# Review of a minibinder against a bacterial antibiotic biosynthesis monooxygenase

The binder covered a mostly helical surface of a bacterial antibiotic biosynthesis monooxygenase, where a strip of proline, leucine, alanine and valine side chains is bordered by histidines and charged residues. All structures and binding effects described here were predicted by computation, and none was measured.

Target sequence: MYVVLAEFLVGAEHTVEFQARVVENAQKSKGHEPGCHQFDVAVAPGEPGRILLYELYDDRAAFDAHLKSPHFLAFDAVVKPWIVEKKVRTFQLVEPAGPQPET

Starting design, a 70-residue minibinder with two helices: NNNGDYSPEEVKAMFEQLAERVHELRKLAAQLEPGSEEHRAIERRIAELLAEIDQLAEENFAAWQREQQQ

Modelled complex:
Amino acid sequence: MYVVLAEFLVGAEHTVEFQARVVENAQKSKGHEPGCHQFDVAVAPGEPGRILLYELYDDRAAFDAHLKSPHFLAFDAVVKPWIVEKKVRTFQLVEPAGPQPET
Amino acid sequence: NNNGDYSPEEVKAMFEQLAERVHELRKLAAQLEPGSEEHRAIERRIAELLAEIDQLAEENFAAWQREQQQ
Repeated sequence: MYVVLAEFLVGAEHTVEFQARVVENAQKSKGHEPGCHQFDVAVAPGEPGRILLYELYDDRAAFDAHLKSPHFLAFDAVVKPWIVEKKVRTFQLVEPAGPQPET
Repeated sequence: NNNGDYSPEEVKAMFEQLAERVHELRKLAAQLEPGSEEHRAIERRIAELLAEIDQLAEENFAAWQREQQQ
């Protein structure tokens, strides 16, 4: 599976609306995209404008499909002026080698 | 497009144009007296543009879904 970590720093006056819109985008991604398995929205404690997205997709093609979706394109266009910094990192999910002895 | 659908690039541009208008109107609203007729009119225009953004997303969801099934 394909992991995406997206980190945002959002202008202080826009944090409440940004959180609402990114949660809506997360809900639409999980509900409407067959290739999206997880989309978590986290906020740094005491820093409401510092936001982490944890996203899990079937593969890179599923992430590429997300980037072309109408709900992402709408979200991206509306929130873009509020973003001070954005970093996106991608990873391949590594499965454990197998069940490990508990003892 | 092949089905009468907008391309992803066209849909993105349409969202960006609508969102730019929303941003400009929000800057104008911030300069107006809260509760004034002028402020309420601008807020109504903003709500209409956000509804157009939502409608555009709904109208293009089926096209996006078809692309995922090919």

## Along the target's P70 and L73

Step 1 made F15L in the binder's first helix, where phenylalanine had rested on target P70, L73 and A74. The mutation made for a better predicted binder and was carried forward. Leucine kept L73 and A74 but let go of P70, while binder E16 came near the like-charged target D76. The smaller side chain may have let the helix seat more comfortably.

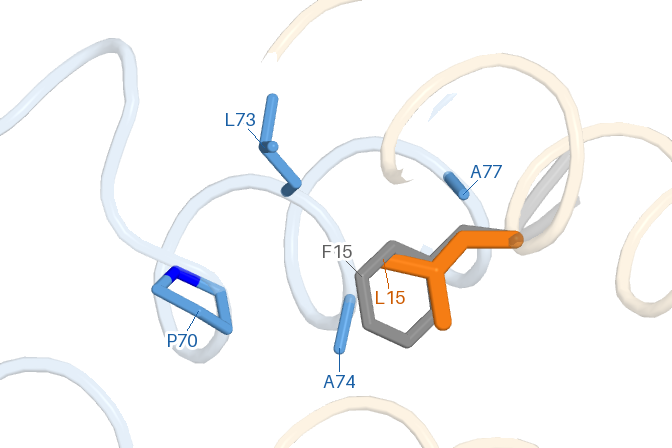
F15L beside target P70, L73, A74 and A77, with the old side chain gray, the new one orange and target residues blue. Throughout, dashed lines are the polar contacts of just the one model drawn; some don't hold up in repeat predictions, and the text doesn't count them.

Step 2 tried K12L/W64Y/Q68V. Binder K12 had touched target L73, and Q68 had grazed target P34 and A65. Binder W64 had lain against target E33, A65, S69 and P70, with a hydrogen bond to the A65 backbone. The set probably left the binder holding far less tightly, according to the prediction, and was dropped. Tyrosine met target K68, S69 and P70 without that hydrogen bond, and binder N60 lost P70. Removing the indole was a plausible cause, though it was not isolated.

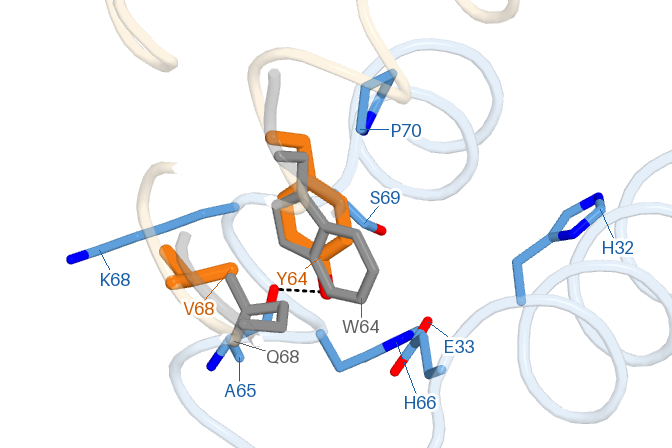
W64Y and Q68V with target residues including E33, A65, K68, S69 and P70.

Step 3 made S7A/V11L/E43R, where only V11 had a steady contact, with target L73. Predicted affinity stayed about the same, so the F15L design remained the running best. L11 reached target P70 as well as L73, but the added contact brought no evident benefit in this combination.

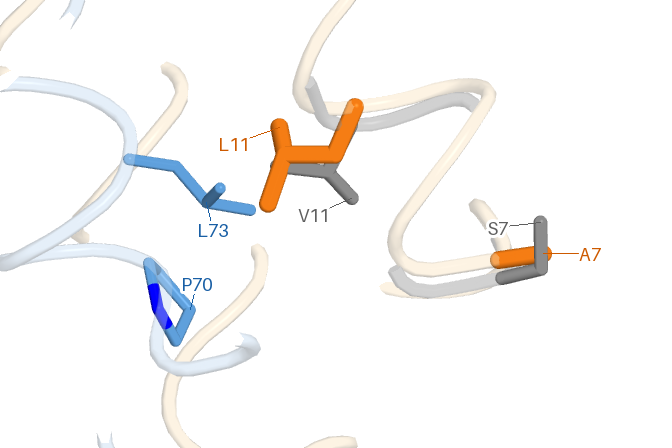
V11L and S7A with target P70 and L73.

## The contacts at target H32 and L73

Step 4 tried V11N/E58L/F61W. Binder V11 had sat on target L73 and F61 on target H32, while E58 had no steady partner. The combination made for a far worse predicted binder and was discarded. W61 kept H32, but N11 only brushed target P70 and L73. Binder Y6 gained contacts with target K68 and P70, yet the salt bridge from binder E16 to target K80 and the W64 hydrogen bond both disappeared. A polar residue on the nonpolar strip, or extra bulk at position 61, may have shifted the binder.

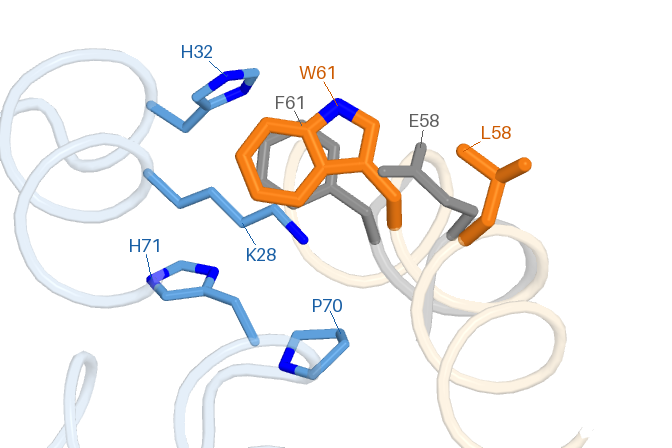
F61W and E58L with target K28, H32, P70 and H71.

Step 5 tried V11L/I42T/F61I, again changing the residues on target L73 and H32, along with I42, which had no steady contact. The modelled binder probably held the target more tightly, and it became the running best. L11 and I61 kept the old contacts and each added target P70, while binder Q65 gained a hydrogen bond to the backbone of target H32. Aliphatic side chains may have fitted more closely around the proline. Step 3 hinted that V11L was not enough, but no mutation here was tested alone.

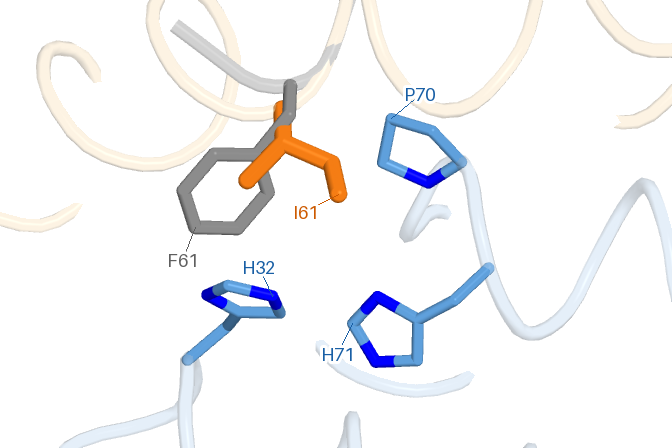
F61I with target H32, P70 and H71.

Step 6 made L11F, replacing the new leucine on target P70 and L73. Predicted affinity fell sharply, and leucine stayed. Phenylalanine touched the same residues, so the contacts alone did not explain the loss. Since valine and leucine had both been accommodated, the rigid ring was probably too bulky for this spot.

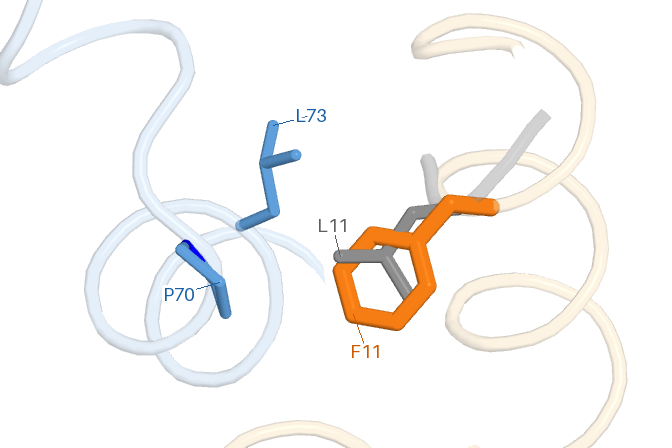
L11F with target P70 and L73.

## The target's A77 and the rim of the site

Step 7 tried K12N/A19M/R26F. Binder K12 had touched target L73, A19 had faced target A77, and R26 had formed a salt bridge with target E17. The set made for a worse predicted binder and was not kept. N12 retained L73 and M19 added target V78, but F26 found no steady partner. Binder I53 also lost V78, and E16 lost its salt bridge. Methionine may have crowded a place where the helices approach closely, although the other mutations could have contributed.

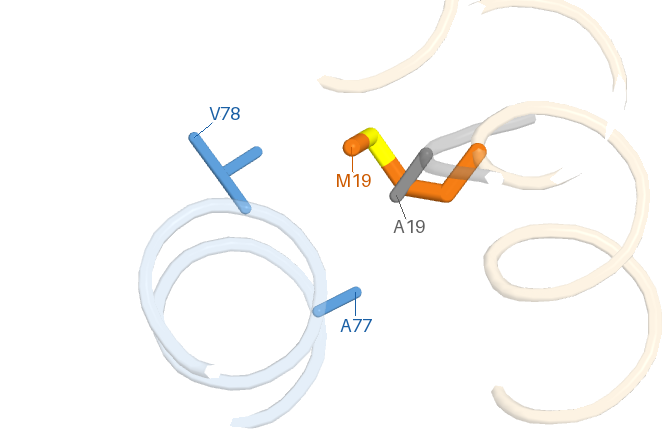
A19M with target A77 and V78.

Step 8 made R26H/N60H/Q68D, at residues that had paired with target E17, leaned on target P70 and grazed target A65, respectively. The binder was expected to hold less tightly, and the running best stood. H26 only skimmed target E17 and W82, the other two kept their contacts, and binder P8 lost target K68. The cost could not be assigned to any one mutation.

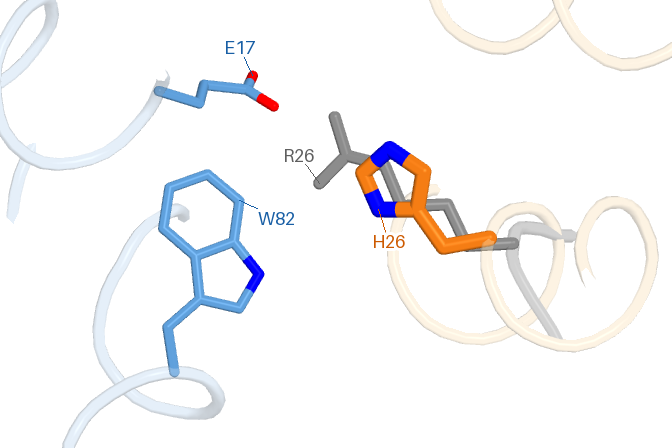
R26H with target E17 and W82.

Step 9 tried K12I/H23F/I61N. Binder K12 had lain on target L73, H23 on target V78 and P81, and I61 on target H32 and P70. Predicted affinity dropped steeply, and the set was rejected. F23 lost V78, and N61 exchanged its H32 contact for a hydrogen bond to target H71. Binder Q65 and Q68 gained contacts, but W64 lost its hydrogen bond and P8 left target K68. New polar bonds must repay the cost of shedding water, and these perhaps could not replace the lost packing.

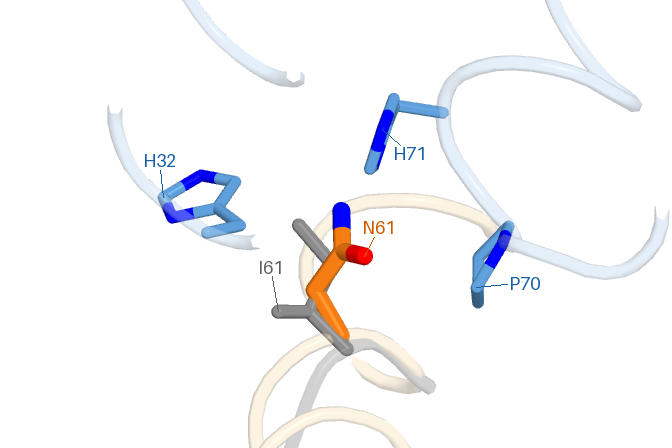
I61N with target H32, P70 and H71.

Step 10 made A19Y/W64K/Q65N. Binder A19 had met target A77, W64 had filled the site around target A65 and S69, and Q65 had bonded to the backbone of target H32. The result was a far worse predicted binder, which was set aside. It could not be placed reliably on the target, so its contacts were unknown. Crowding at position 19 and loss of the tryptophan were both reasonable suspects.

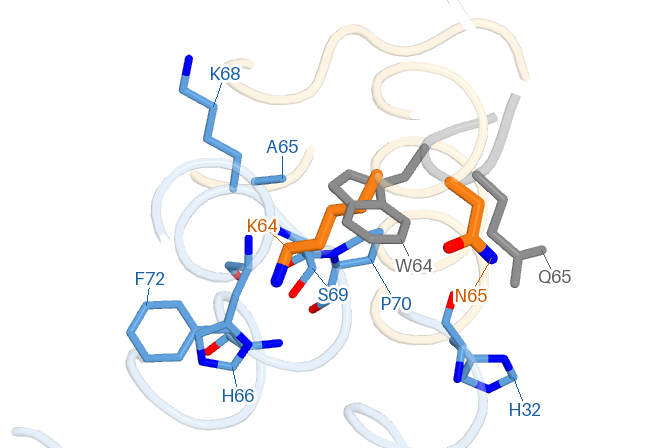
W64K and Q65N, laid onto the earlier design's pose, with target residues including H32, A65, S69 and P70.

## Near target K68 and E17, and outside the contact surface

Step 11 tried P8V/R26Q/R40I. Binder P8 had touched target K68 and R26 had paired with target E17, while R40 had no regular partner. The modelled binder probably held about as tightly as before, and the set was not adopted. V8 kept K68, Q26 merely brushed target W82, and binder E16 lost its bridge to target K80. Both salt bridges therefore looked dispensable, perhaps because water competes well for exposed charges.

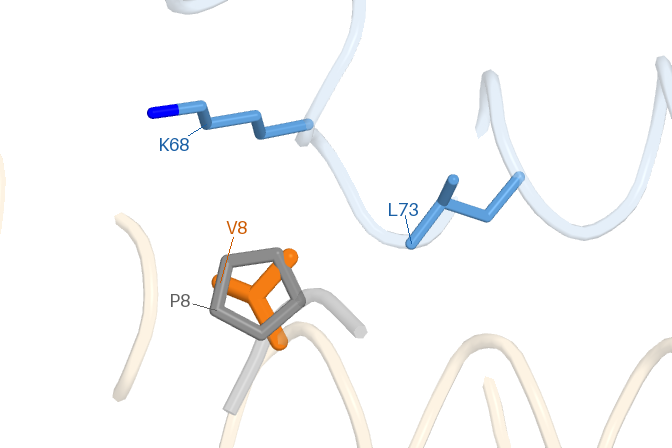
P8V with target K68 and L73.

Step 12 made E37R at a second-helix position with no steady target contact. Predicted affinity stayed about level, and glutamate was retained. Arginine found no partner either, so the reversed charge was probably too distant to matter.

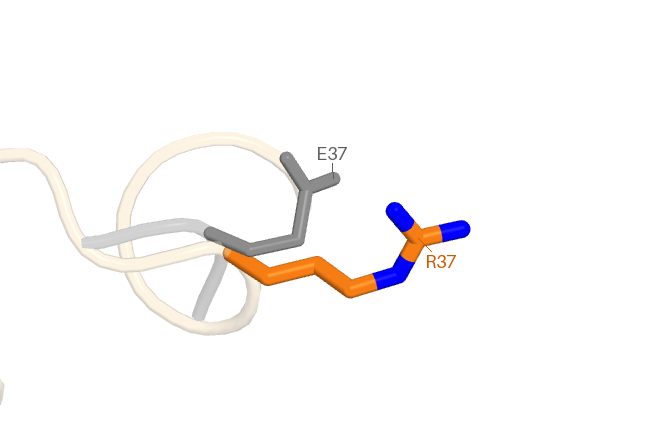
E37R, with no target residue close enough to draw.

Step 13 tested P8V alone, replacing the proline against target K68. It made for an essentially unchanged predicted binder and was not kept. Valine held the same contact, suggesting that either small nonpolar residue sufficed. Binder H23 gained a hydrogen bond to the backbone of target V78 without evident benefit.

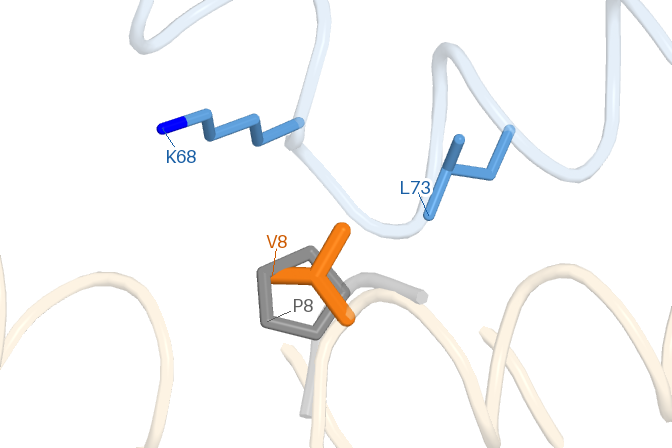
P8V beside target K68 and L73.

Step 14 made E38R, at another glutamate lacking a steady target partner. The binder was expected to hold about as tightly, so the running best stood. R38 likewise stayed out of the interface, which probably explained the tolerance.

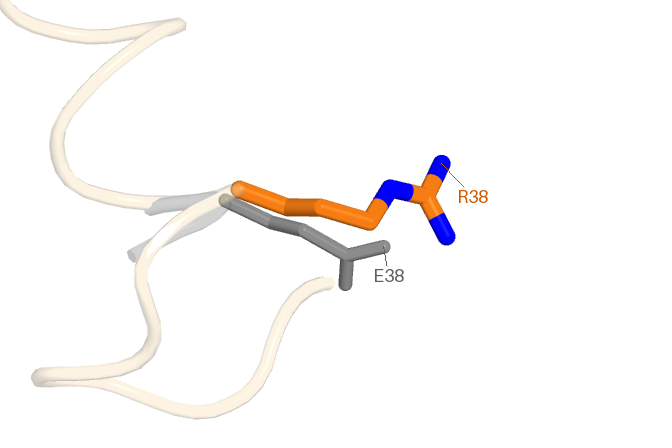
E38R, with no target residue near enough to show.

Step 15 made Q31R late in the first helix, where glutamine had not engaged the target. Computed affinity hardly moved, and the mutation was left out. The longer, charged side chain apparently had nothing on the target within reach.

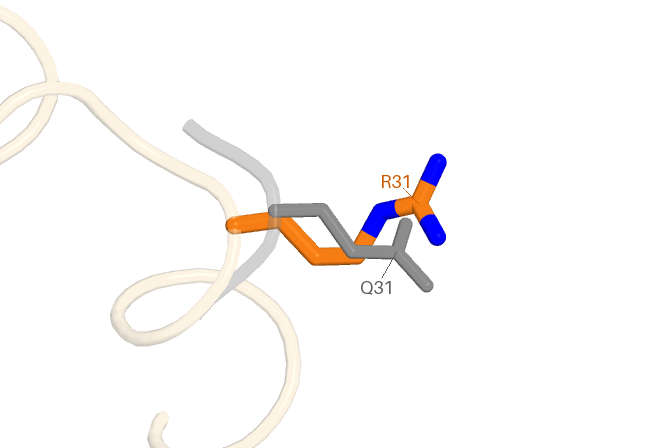
Q31R, with no target residue in drawing range.

Step 16 tested R26Q alone, replacing the arginine paired with target E17. The predicted binder was about as good as before, and arginine stayed. Glutamine only grazed target E17 and W82, while binder H23 gained a hydrogen bond to the target V78 backbone. Losing this salt bridge was thus unlikely to explain steps 7 and 8 by itself.

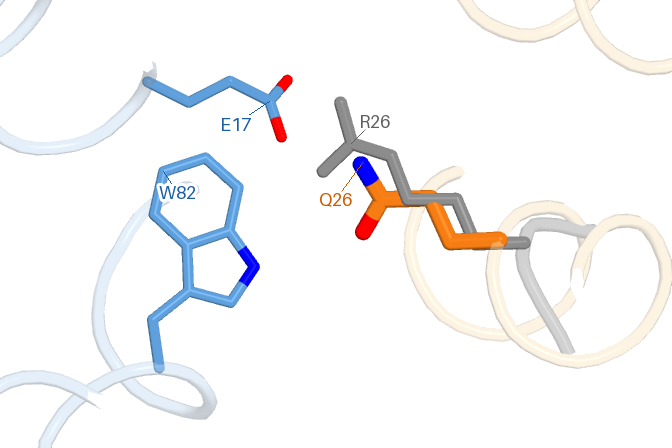
R26Q with target E17 and W82.

## Both sides of the target's P70

Step 17 tried L15A/A57S/E58K. Binder L15 had covered target L73 and A74, A57 had sat against target P70, and E58 had by then formed a salt bridge with target K28. The binder was predicted to hold far less tightly, and the set was dropped. No dependable bound arrangement emerged. A cavity at position 15, a hydroxyl against the proline and repulsion from K28 could each have contributed.

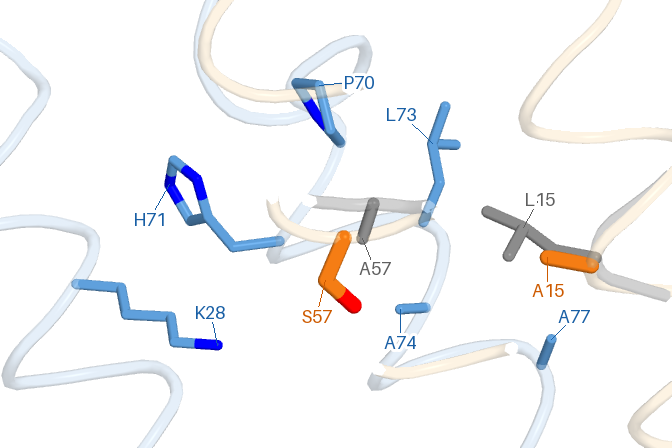
A57S and L15A, laid onto the earlier design's pose, with target residues including K28, P70, L73 and A74.

Step 18 made W64N, replacing the tryptophan that spanned target E33, A65, S69 and P70. Predicted affinity went down, and tryptophan was retained. Asparagine scarcely reached P70 and made no hydrogen bond to A65. This single mutation supported the inference that the site favored a broad ring carrying a well-placed hydrogen bond donor.

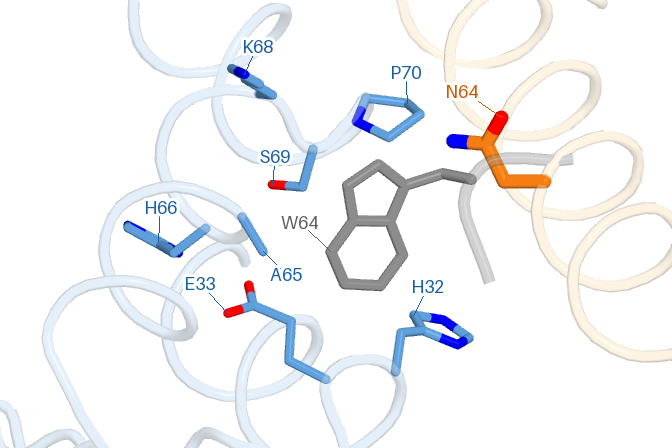
W64N with target residues including E33, A65, S69 and P70.

## The interface as a whole

The best design came from step 5 and carried V11L/F15L/I42T/F61I. It was predicted to bind far better than the starting design, with a confidently modelled interface.

Final sequence: NNNGDYSPEELKAMLEQLAERVHELRKLAAQLEPGSEEHRATERRIAELLAEIDQLAEENIAAWQREQQQ

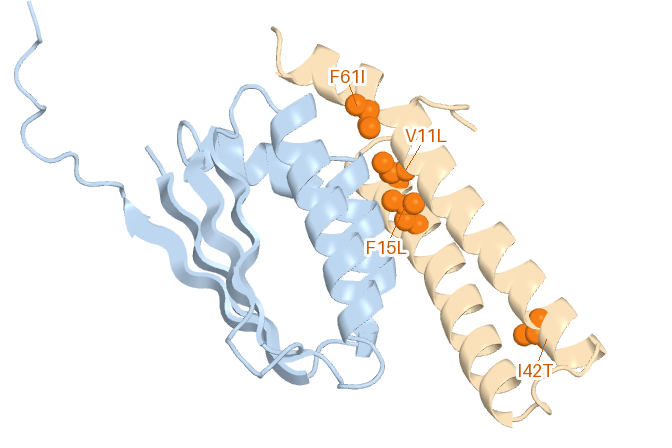
The final complex, with the target pale blue, the binder pale orange and side chains that differ from the start as orange spheres.

The predictions favored medium-sized aliphatic side chains around target P70, L73 and A74. Leucine did better than phenylalanine at binder positions 11 and 15, each shown by a single mutation, and valine also appeared acceptable at 11. Tryptophan was preferred at 64, where it combined broad packing with a bond to the target backbone. On weaker evidence from combined mutations, the predictions favored isoleucine at 61, against target H32 and P70, and alanine at 19 and 57, facing target A77 and P70.

The salt bridges to target E17 and K80 appeared to matter little, as did charge changes at binder positions 31, 37 and 38. The predictions argued for avoiding phenylalanine at binder positions 11 and 15 and replacement of W64 and, more tentatively, bulk at 19, a very small residue at 15, and polar side chains at 11, 57 or 61.